User: The target is the TnpV protein from Clostridium.

Target sequence: MKQHQNWNYIEKDGILYPEIQISNEEKYDKMLLGKYGQAAFAYMKEYHPVRFNILVGTGELMKVVHQVDERAYQMVERLTEEMLEKDPIEDPYDFMESYRKRLQMRMVAEEIVLKEIVYQVH

Starting binder: MLSEKRKEKLLEFAKEFIDELKKNPDKEAVISEMLKAVEVIKDEKYVEAFLKKMEKVLKDLENGEDIYEELEKEFDKLS

A model of the two together, with the target as the first chain:
């Protein structure tokens, strides 16, 4: 729910709050957690329960998983763009081939981001 | 300002894209890369109309409706 570049299936919808006027903790409590943040949450709960419980006890868990979520999405986009710069789309108006190439590069980027960012101790 | 040939390619893409949405469980990734693939189109009003029609298609798809015939009707009006 919350403010944000939305990852939902509509372009950029969500409840917008002036993020500067709201504390970071309140902002993160009202934001929807994307798939990378959910994965980081589950990973820490299962494989790093001591750190997970410290973050629960200090009230910082949601801030941390949202920060991981945002960082992961940004890195997937950046890596995908870097791969496209090295191997550009031949005909951008061949929309289906452009889409397929982008999706394939995104899948590669996602695998890297899951390993390097999401499945880590936070 | 978008040429008729490019409008035809965009319509063909929309039809094939519906099949992709039905097959691929990662809807977020599929939609994100579709939106980026069409950014090459400089006619912002035409892109906005296309995206608005795709929003309706995506909503109907989530409801499990057969959206292919309706999609063709909506995009025929853009050509």
């Amino acid at each position: 729910m919350k403010q944000h570049q939305n990852w939902n299936y509509i372009e950029k919808d969500g409840i917008l709050y002036p993020e500067i006027q709201i504390s970071n903790e309140e902002k993160y409590d009202k934001m929807l957690l994307g798939k990378y943040g959910q994965a980081a949450f589950a990973y820490m709960k299962e494989y790093h329960p001591v750190r997970f419980n410290i973050l629960v006890g200090t009230g910082e868990l949601m801030k941390v998983v949202h920060q991981v979520d945002e960082r992961a999405y940004q890195m997937v986009e950046r890596l995908t763009e870097e791969m496209l710069e090295k191997d550009p789309i031949e005909d951008p108006y061949d929309f289906m081939e452009s889409y397929r190439k982008r999706l394939q590069m995104r899948m590669v980027a996602e695998e890297i981001v899951l390993k390097e960012i999401v499945y880590q101790v936070h | 300002m978008l040429s008729e040939k490019r409008k035809e390619k965009l319509l063909e893409f929309a039809k094939e894209f519906i099949d992709e949405l039905k097959k691929n469980p990662d809807k977020e990734a599929v939609i994100s890369e579709m939106l980026k693939a069409v950014e090459v189109i400089k006619d912002e009003k035409y892109v906005e109309a296309f995206l608005k029609k795709m929003e309706k298609v995506l909503k109907d798809l989530e409801n499990g409706e057969d959206i292919y015939e309706e999609l063709e009707k909506e995009f025929d009006k853009l050509s």

Expert: However plausible, the structures and binding effects described here are predictions, not measurements.

User: In the first round, how should the binder's Phe13Pro and Glu55Asp variant rank against the starting design?

Expert: Below it in predicted binding, so the start remains the incumbent. In helix 1, Phe13 lies against the target's Phe95, Met96 and Tyr99. Proline no longer reaches Tyr99 and may also distort the helix. Position 55, in helix 3, has no lasting target contact either way, making proline the likelier cause.

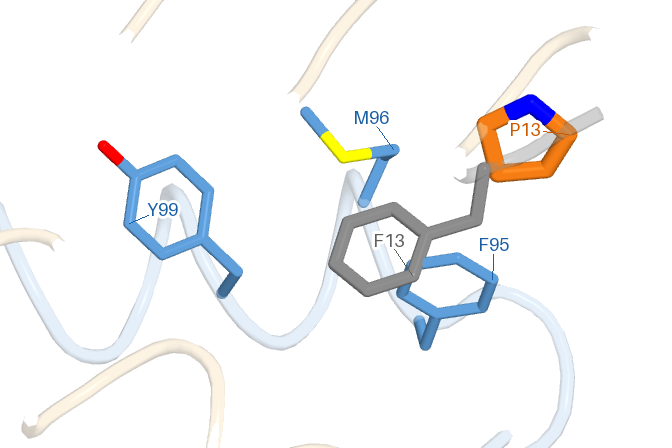
Phe13Pro, with the old side chain gray, the new one orange, and target Phe95, Met96 and Tyr99 blue. Throughout, dashed lines are the polar contacts of just the one model drawn; a bond that most other predictions lack is treated as absent in the text.

User: Would Arg6Gly, Phe13Leu and Glu20His make the binder better?

Expert: Probably not; it looks worse in the predictions. All three edits thin out helix 1's contacts. Glycine loses the target's Tyr93, leucine misses its Tyr99, and histidine gives up Glu20's contact with target Met96 and hydrogen bond to Tyr99. Any of these losses could contribute.

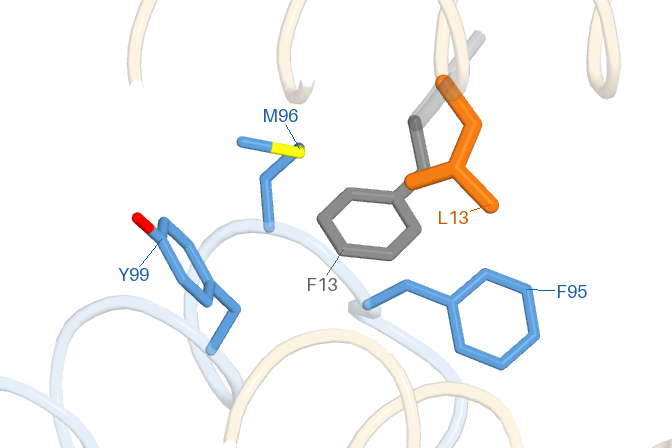
Phe13Leu beside target Phe95, Met96 and Tyr99.

User: Is the Glu20Trp variant going to bind the target worse?

Expert: Yes, it is predicted to bind worse. Tryptophan still rests against the target's Met96 and Tyr99, but lacks glutamate's hydrogen bond to Tyr99. The added bulk apparently does not make up for that polar interaction.

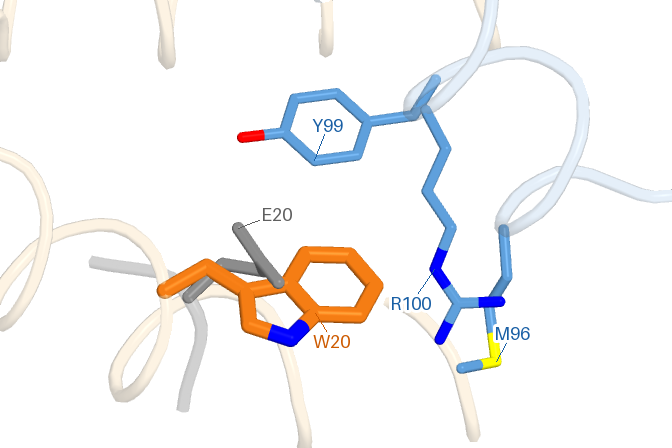
Glu20Trp beside target Met96, Tyr99 and Arg100.

User: Do Met1Ser, Ser32Phe and Tyr68Leu impair binding?

Expert: No, they improve predicted binding, and this variant becomes the incumbent. In helix 2, Ser32's hydrogen bond to target Arg106 gives way to a phenylalanine that only grazes target Glu77 and Arg106. Positions 1 and 68 stay out of the interface, while binder Arg6 gains a hydrogen bond to target Tyr93. These contacts do not clearly explain the gain, and no single edit can be credited.

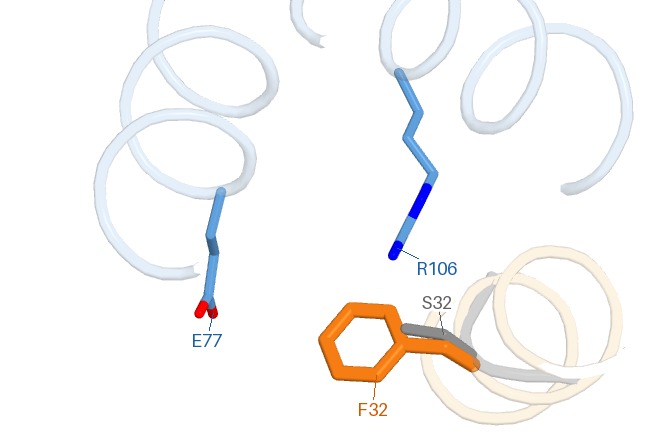
Ser32Phe beside target Glu77 and Arg106.

User: Do Glu33Asp and Ala37Arg bring about stronger binding than the incumbent's?

Expert: No, predicted binding weakens greatly. In helix 2, Glu33 forms salt bridges with the target's Arg102 and Arg106, while Ala37 nestles against its Ser98 and Tyr99. The variant cannot be placed reliably, so its contacts are unknown. Aspartate may be too short for those bridges, and arginine too large for alanine's space.

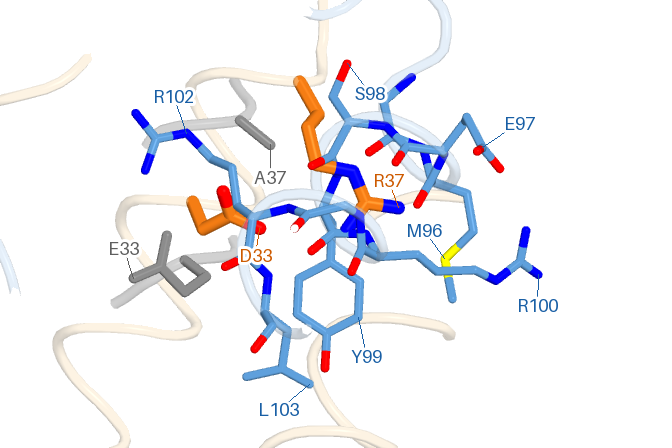
Glu33Asp and Ala37Arg overlaid on the earlier pose, with target residues including Ser98, Tyr99 and Arg102.

User: If you tried Glu33Leu alone, what would you anticipate?

Expert: A large decline in predicted binding, with no dependable bound arrangement. Leucine offers hydrophobic surface but no charge to pair with the target's Arg102 and Arg106. Since this edit comes alone, it suggests that Glu33's carboxylate is central to the interface.

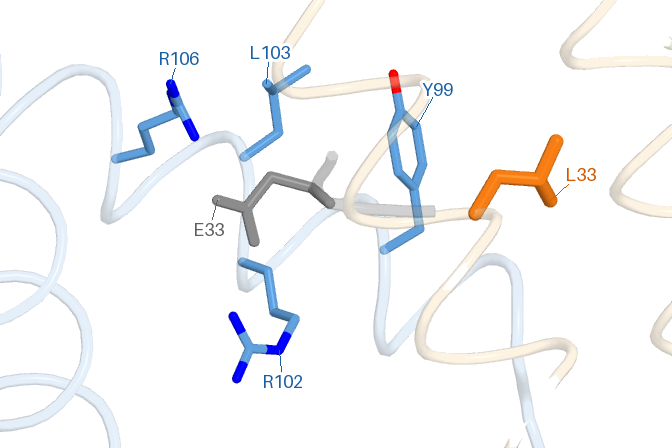
Glu33Leu overlaid on the earlier pose, with target Tyr99, Arg102, Leu103 and Arg106.

User: How should a variant with Asp26Glu, Glu28Asp and Ala29Tyr rank against the incumbent?

Expert: Far below it in computed binding. Loop position 26 loses its salt bridge to target Lys35, and position 28, in helix 2, loses its hydrogen bond and packing with target Tyr73. Tyr29 keeps alanine's contact with target Arg106, reaches Lys35 and hydrogen-bonds to target Tyr36. Those additions may fail to offset the losses, or the large ring may itself be a burden.

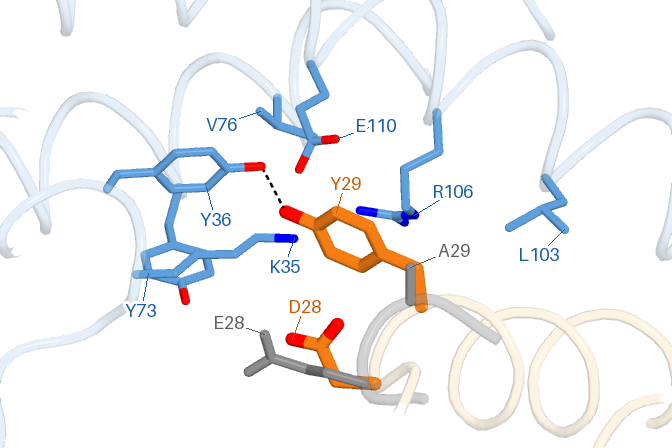
Ala29Tyr and Glu28Asp, with target residues including Lys35, Tyr36, Tyr73 and Arg106.

User: Would Phe32Trp and Glu33Arg make the binder better?

Expert: Probably not; it looks far worse, and the predictions settle on no trustworthy placement. Arginine puts positive charge where Glu33 pairs with the target's Arg102 and Arg106, so repulsion is a reasonable inference. The effect of enlarging the lightly engaged Phe32 cannot be separated out.

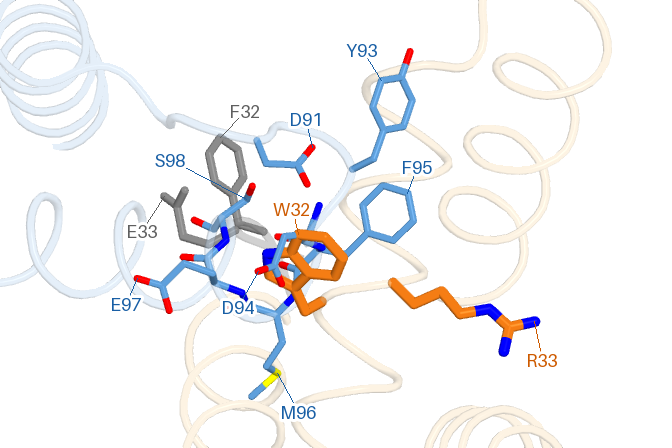
Glu33Arg and Phe32Trp overlaid on the earlier pose, with target residues including Tyr93, Phe95 and Met96.

User: Is the Arg6Glu variant going to bind worse?

Expert: No, it is expected to bind about equally, and the incumbent stays. Glutamate loses arginine's hydrogen bond to target Tyr93 but still leans against that residue. Neither that bond nor positive charge seems essential at this spot in helix 1.

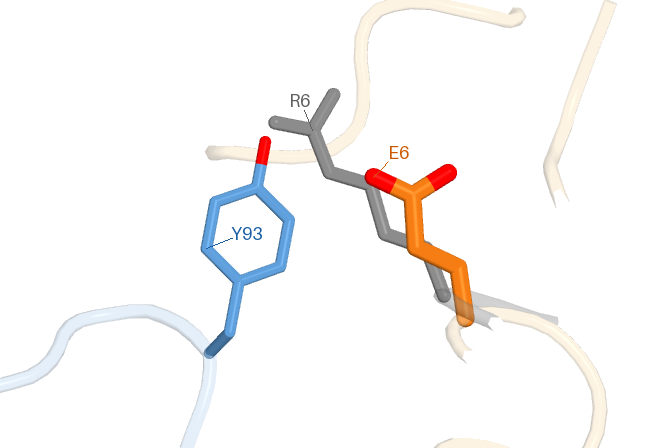
Arg6Glu beside target Tyr93.

User: In the next round, do Glu12Gln and Glu28Arg impair binding?

Expert: No, modelled binding improves, and both edits join the incumbent. Arg28 stays against target Tyr73, though without glutamate's hydrogen bond, while position 12 in helix 1 remains out of contact. Binder Asp26 now also presses against target Lys35, and binder Phe32 settles onto target Glu77. That closer fit may help, but neither edit is tested alone.

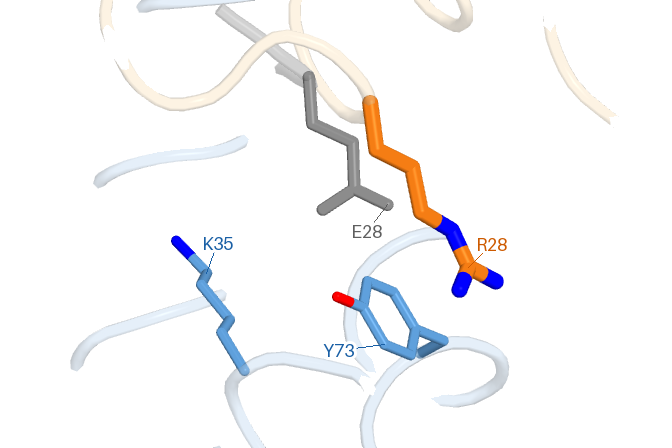
Glu28Arg beside target Lys35 and Tyr73.

User: Do Phe13Pro, Glu20Ser and Glu33Asp bring about stronger binding?

Expert: No, predicted binding weakens sharply, and no reliable complex emerges. All three original side chains touch target Tyr99, and each replacement is smaller. Aspartate may also fall short of target Arg102 and Arg106, so both binder helices plausibly lose their grip together.

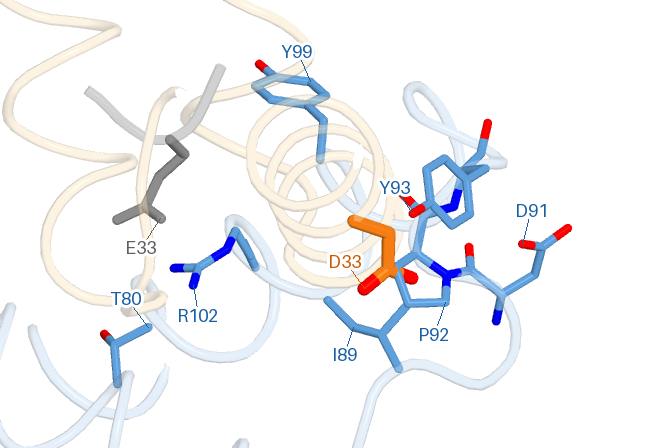
Glu33Asp overlaid on the earlier pose, with target residues including Tyr93, Tyr99 and Arg102.

User: What outcome would you anticipate from Phe13Val?

Expert: A decline in predicted binding. Where phenylalanine spans the target's Phe95, Met96 and Tyr99, valine reaches only Phe95. Binder Arg6 and Lys9 also lose their target contacts. Being hydrophobic seems insufficient here without the ring's reach.

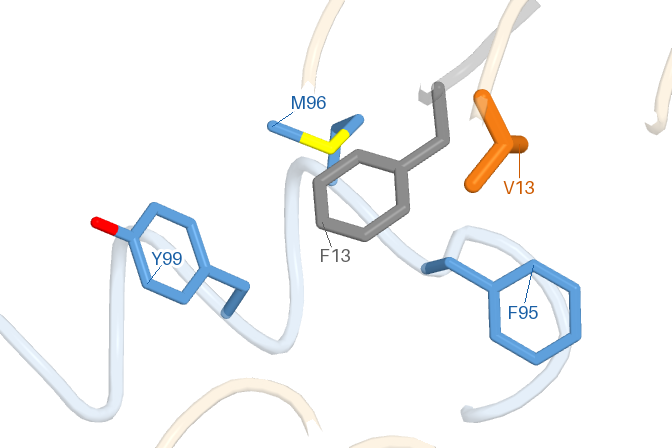
Phe13Val beside target Phe95, Met96 and Tyr99.

User: Where should the Ala37Leu variant rank against the incumbent?

Expert: Far below it, by prediction. Leucine keeps alanine's contacts with target Ser98 and Tyr99 and adds Phe95, but the binder shifts. Its Phe17, Val38 and Val40 come away from target Tyr99, Phe95 and Tyr93, respectively. The larger side chain probably acts as a wedge where helix 2 needs to lie close.

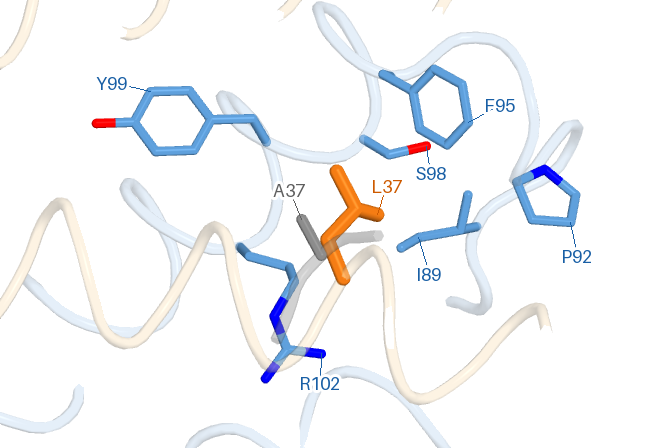
Ala37Leu, with the old binder overlaid on the new pose and target residues including Phe95, Ser98 and Tyr99.

User: Would Asp66Glu make the binder better?

Expert: Probably, yes. Predicted binding improves, and the edit enters the incumbent. Position 66 is in helix 4, where neither side chain holds a contact with the target. The only contact change is that binder Ala37 leaves target Ser98, which does not explain the gain.

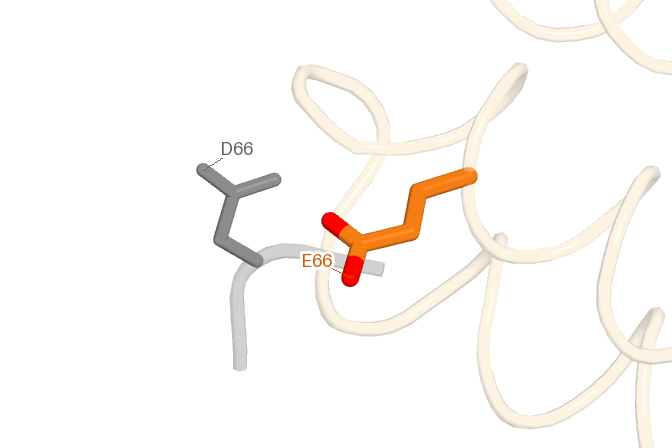
Asp66Glu, with the old binder overlaid on the new pose and no target residue near enough to draw.

User: Is a variant with Lys9Asp and Phe13Leu going to bind worse?

Expert: Yes, far worse in the predictions. Lys9 lies along target Phe95, a contact the short aspartate loses. Leucine again keeps target Phe95 and Met96 but misses Tyr99. Binder Met34 gains contact with that tyrosine, yet apparently cannot compensate for helix 1's looser hold.

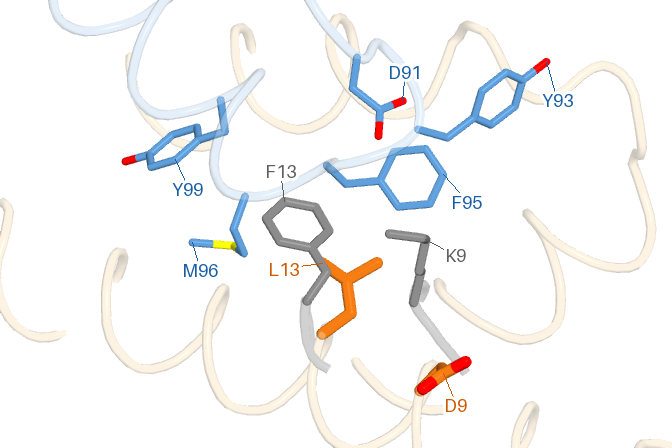
Phe13Leu and Lys9Asp, with target residues including Phe95, Met96 and Tyr99.

User: Do Phe13Glu, Glu33Ser and Met34Tyr impair binding?

Expert: Yes, predicted binding is severely impaired, and the binder's placement becomes uncertain. Glutamate brings charge to the hydrophobic patch under Phe13, serine cannot form Glu33's salt bridges, and tyrosine adds bulk where Met34 only brushes target Tyr99. Each could plausibly contribute.

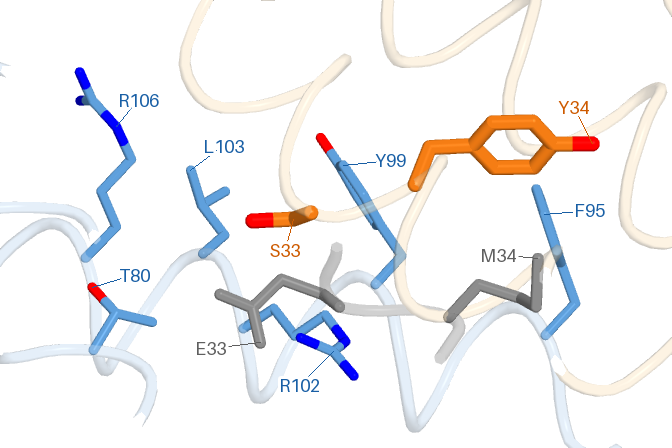
Glu33Ser and Met34Tyr, with target residues including Tyr99, Arg102 and Arg106.

User: Which design is best overall?

Expert: The incumbent carrying Met1Ser, Glu12Gln, Glu28Arg, Ser32Phe, Asp66Glu and Tyr68Leu, which is predicted to bind far better than the start.

Its sequence: SLSEKRKEKLLQFAKEFIDELKKNPDKRAVIFEMLKAVEVIKDEKYVEAFLKKMEKVLKDLENGEEILEELEKEFDKLS

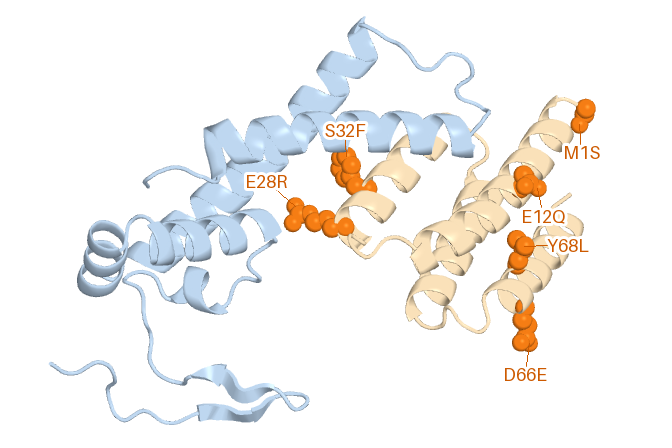
The whole final complex, with the target pale blue, the binder pale orange and the side chains that differ from the start as orange spheres.

User: What does this target want from a binder?

Expert: The predictions favor covering the target's Phe95, Met96 and Tyr99 with a broad hydrophobic surface. Binder Phe13 spans all three, supported by Lys9, Leu10, Phe17, Val30, Val40 and Ile41. They also favor glutamate at binder position 33 to pair with target Arg102 and Arg106, glutamate at 20 where it can hydrogen-bond to target Tyr99, and a small alanine at 37.

At the edge, binder Arg28 and Phe32 rest on target Tyr73 and Glu77, although each arrives with other edits. Position 6 tolerates charge reversal, and Asp66Glu suggests that gains can also come from outside the interface.

The predictions argue against shrinking Phe13, removing or reversing Glu33's charge, and adding bulk at 20 or 37. Shortening Glu33 or Lys9 also looks unfavorable, though that evidence comes only from combined edits.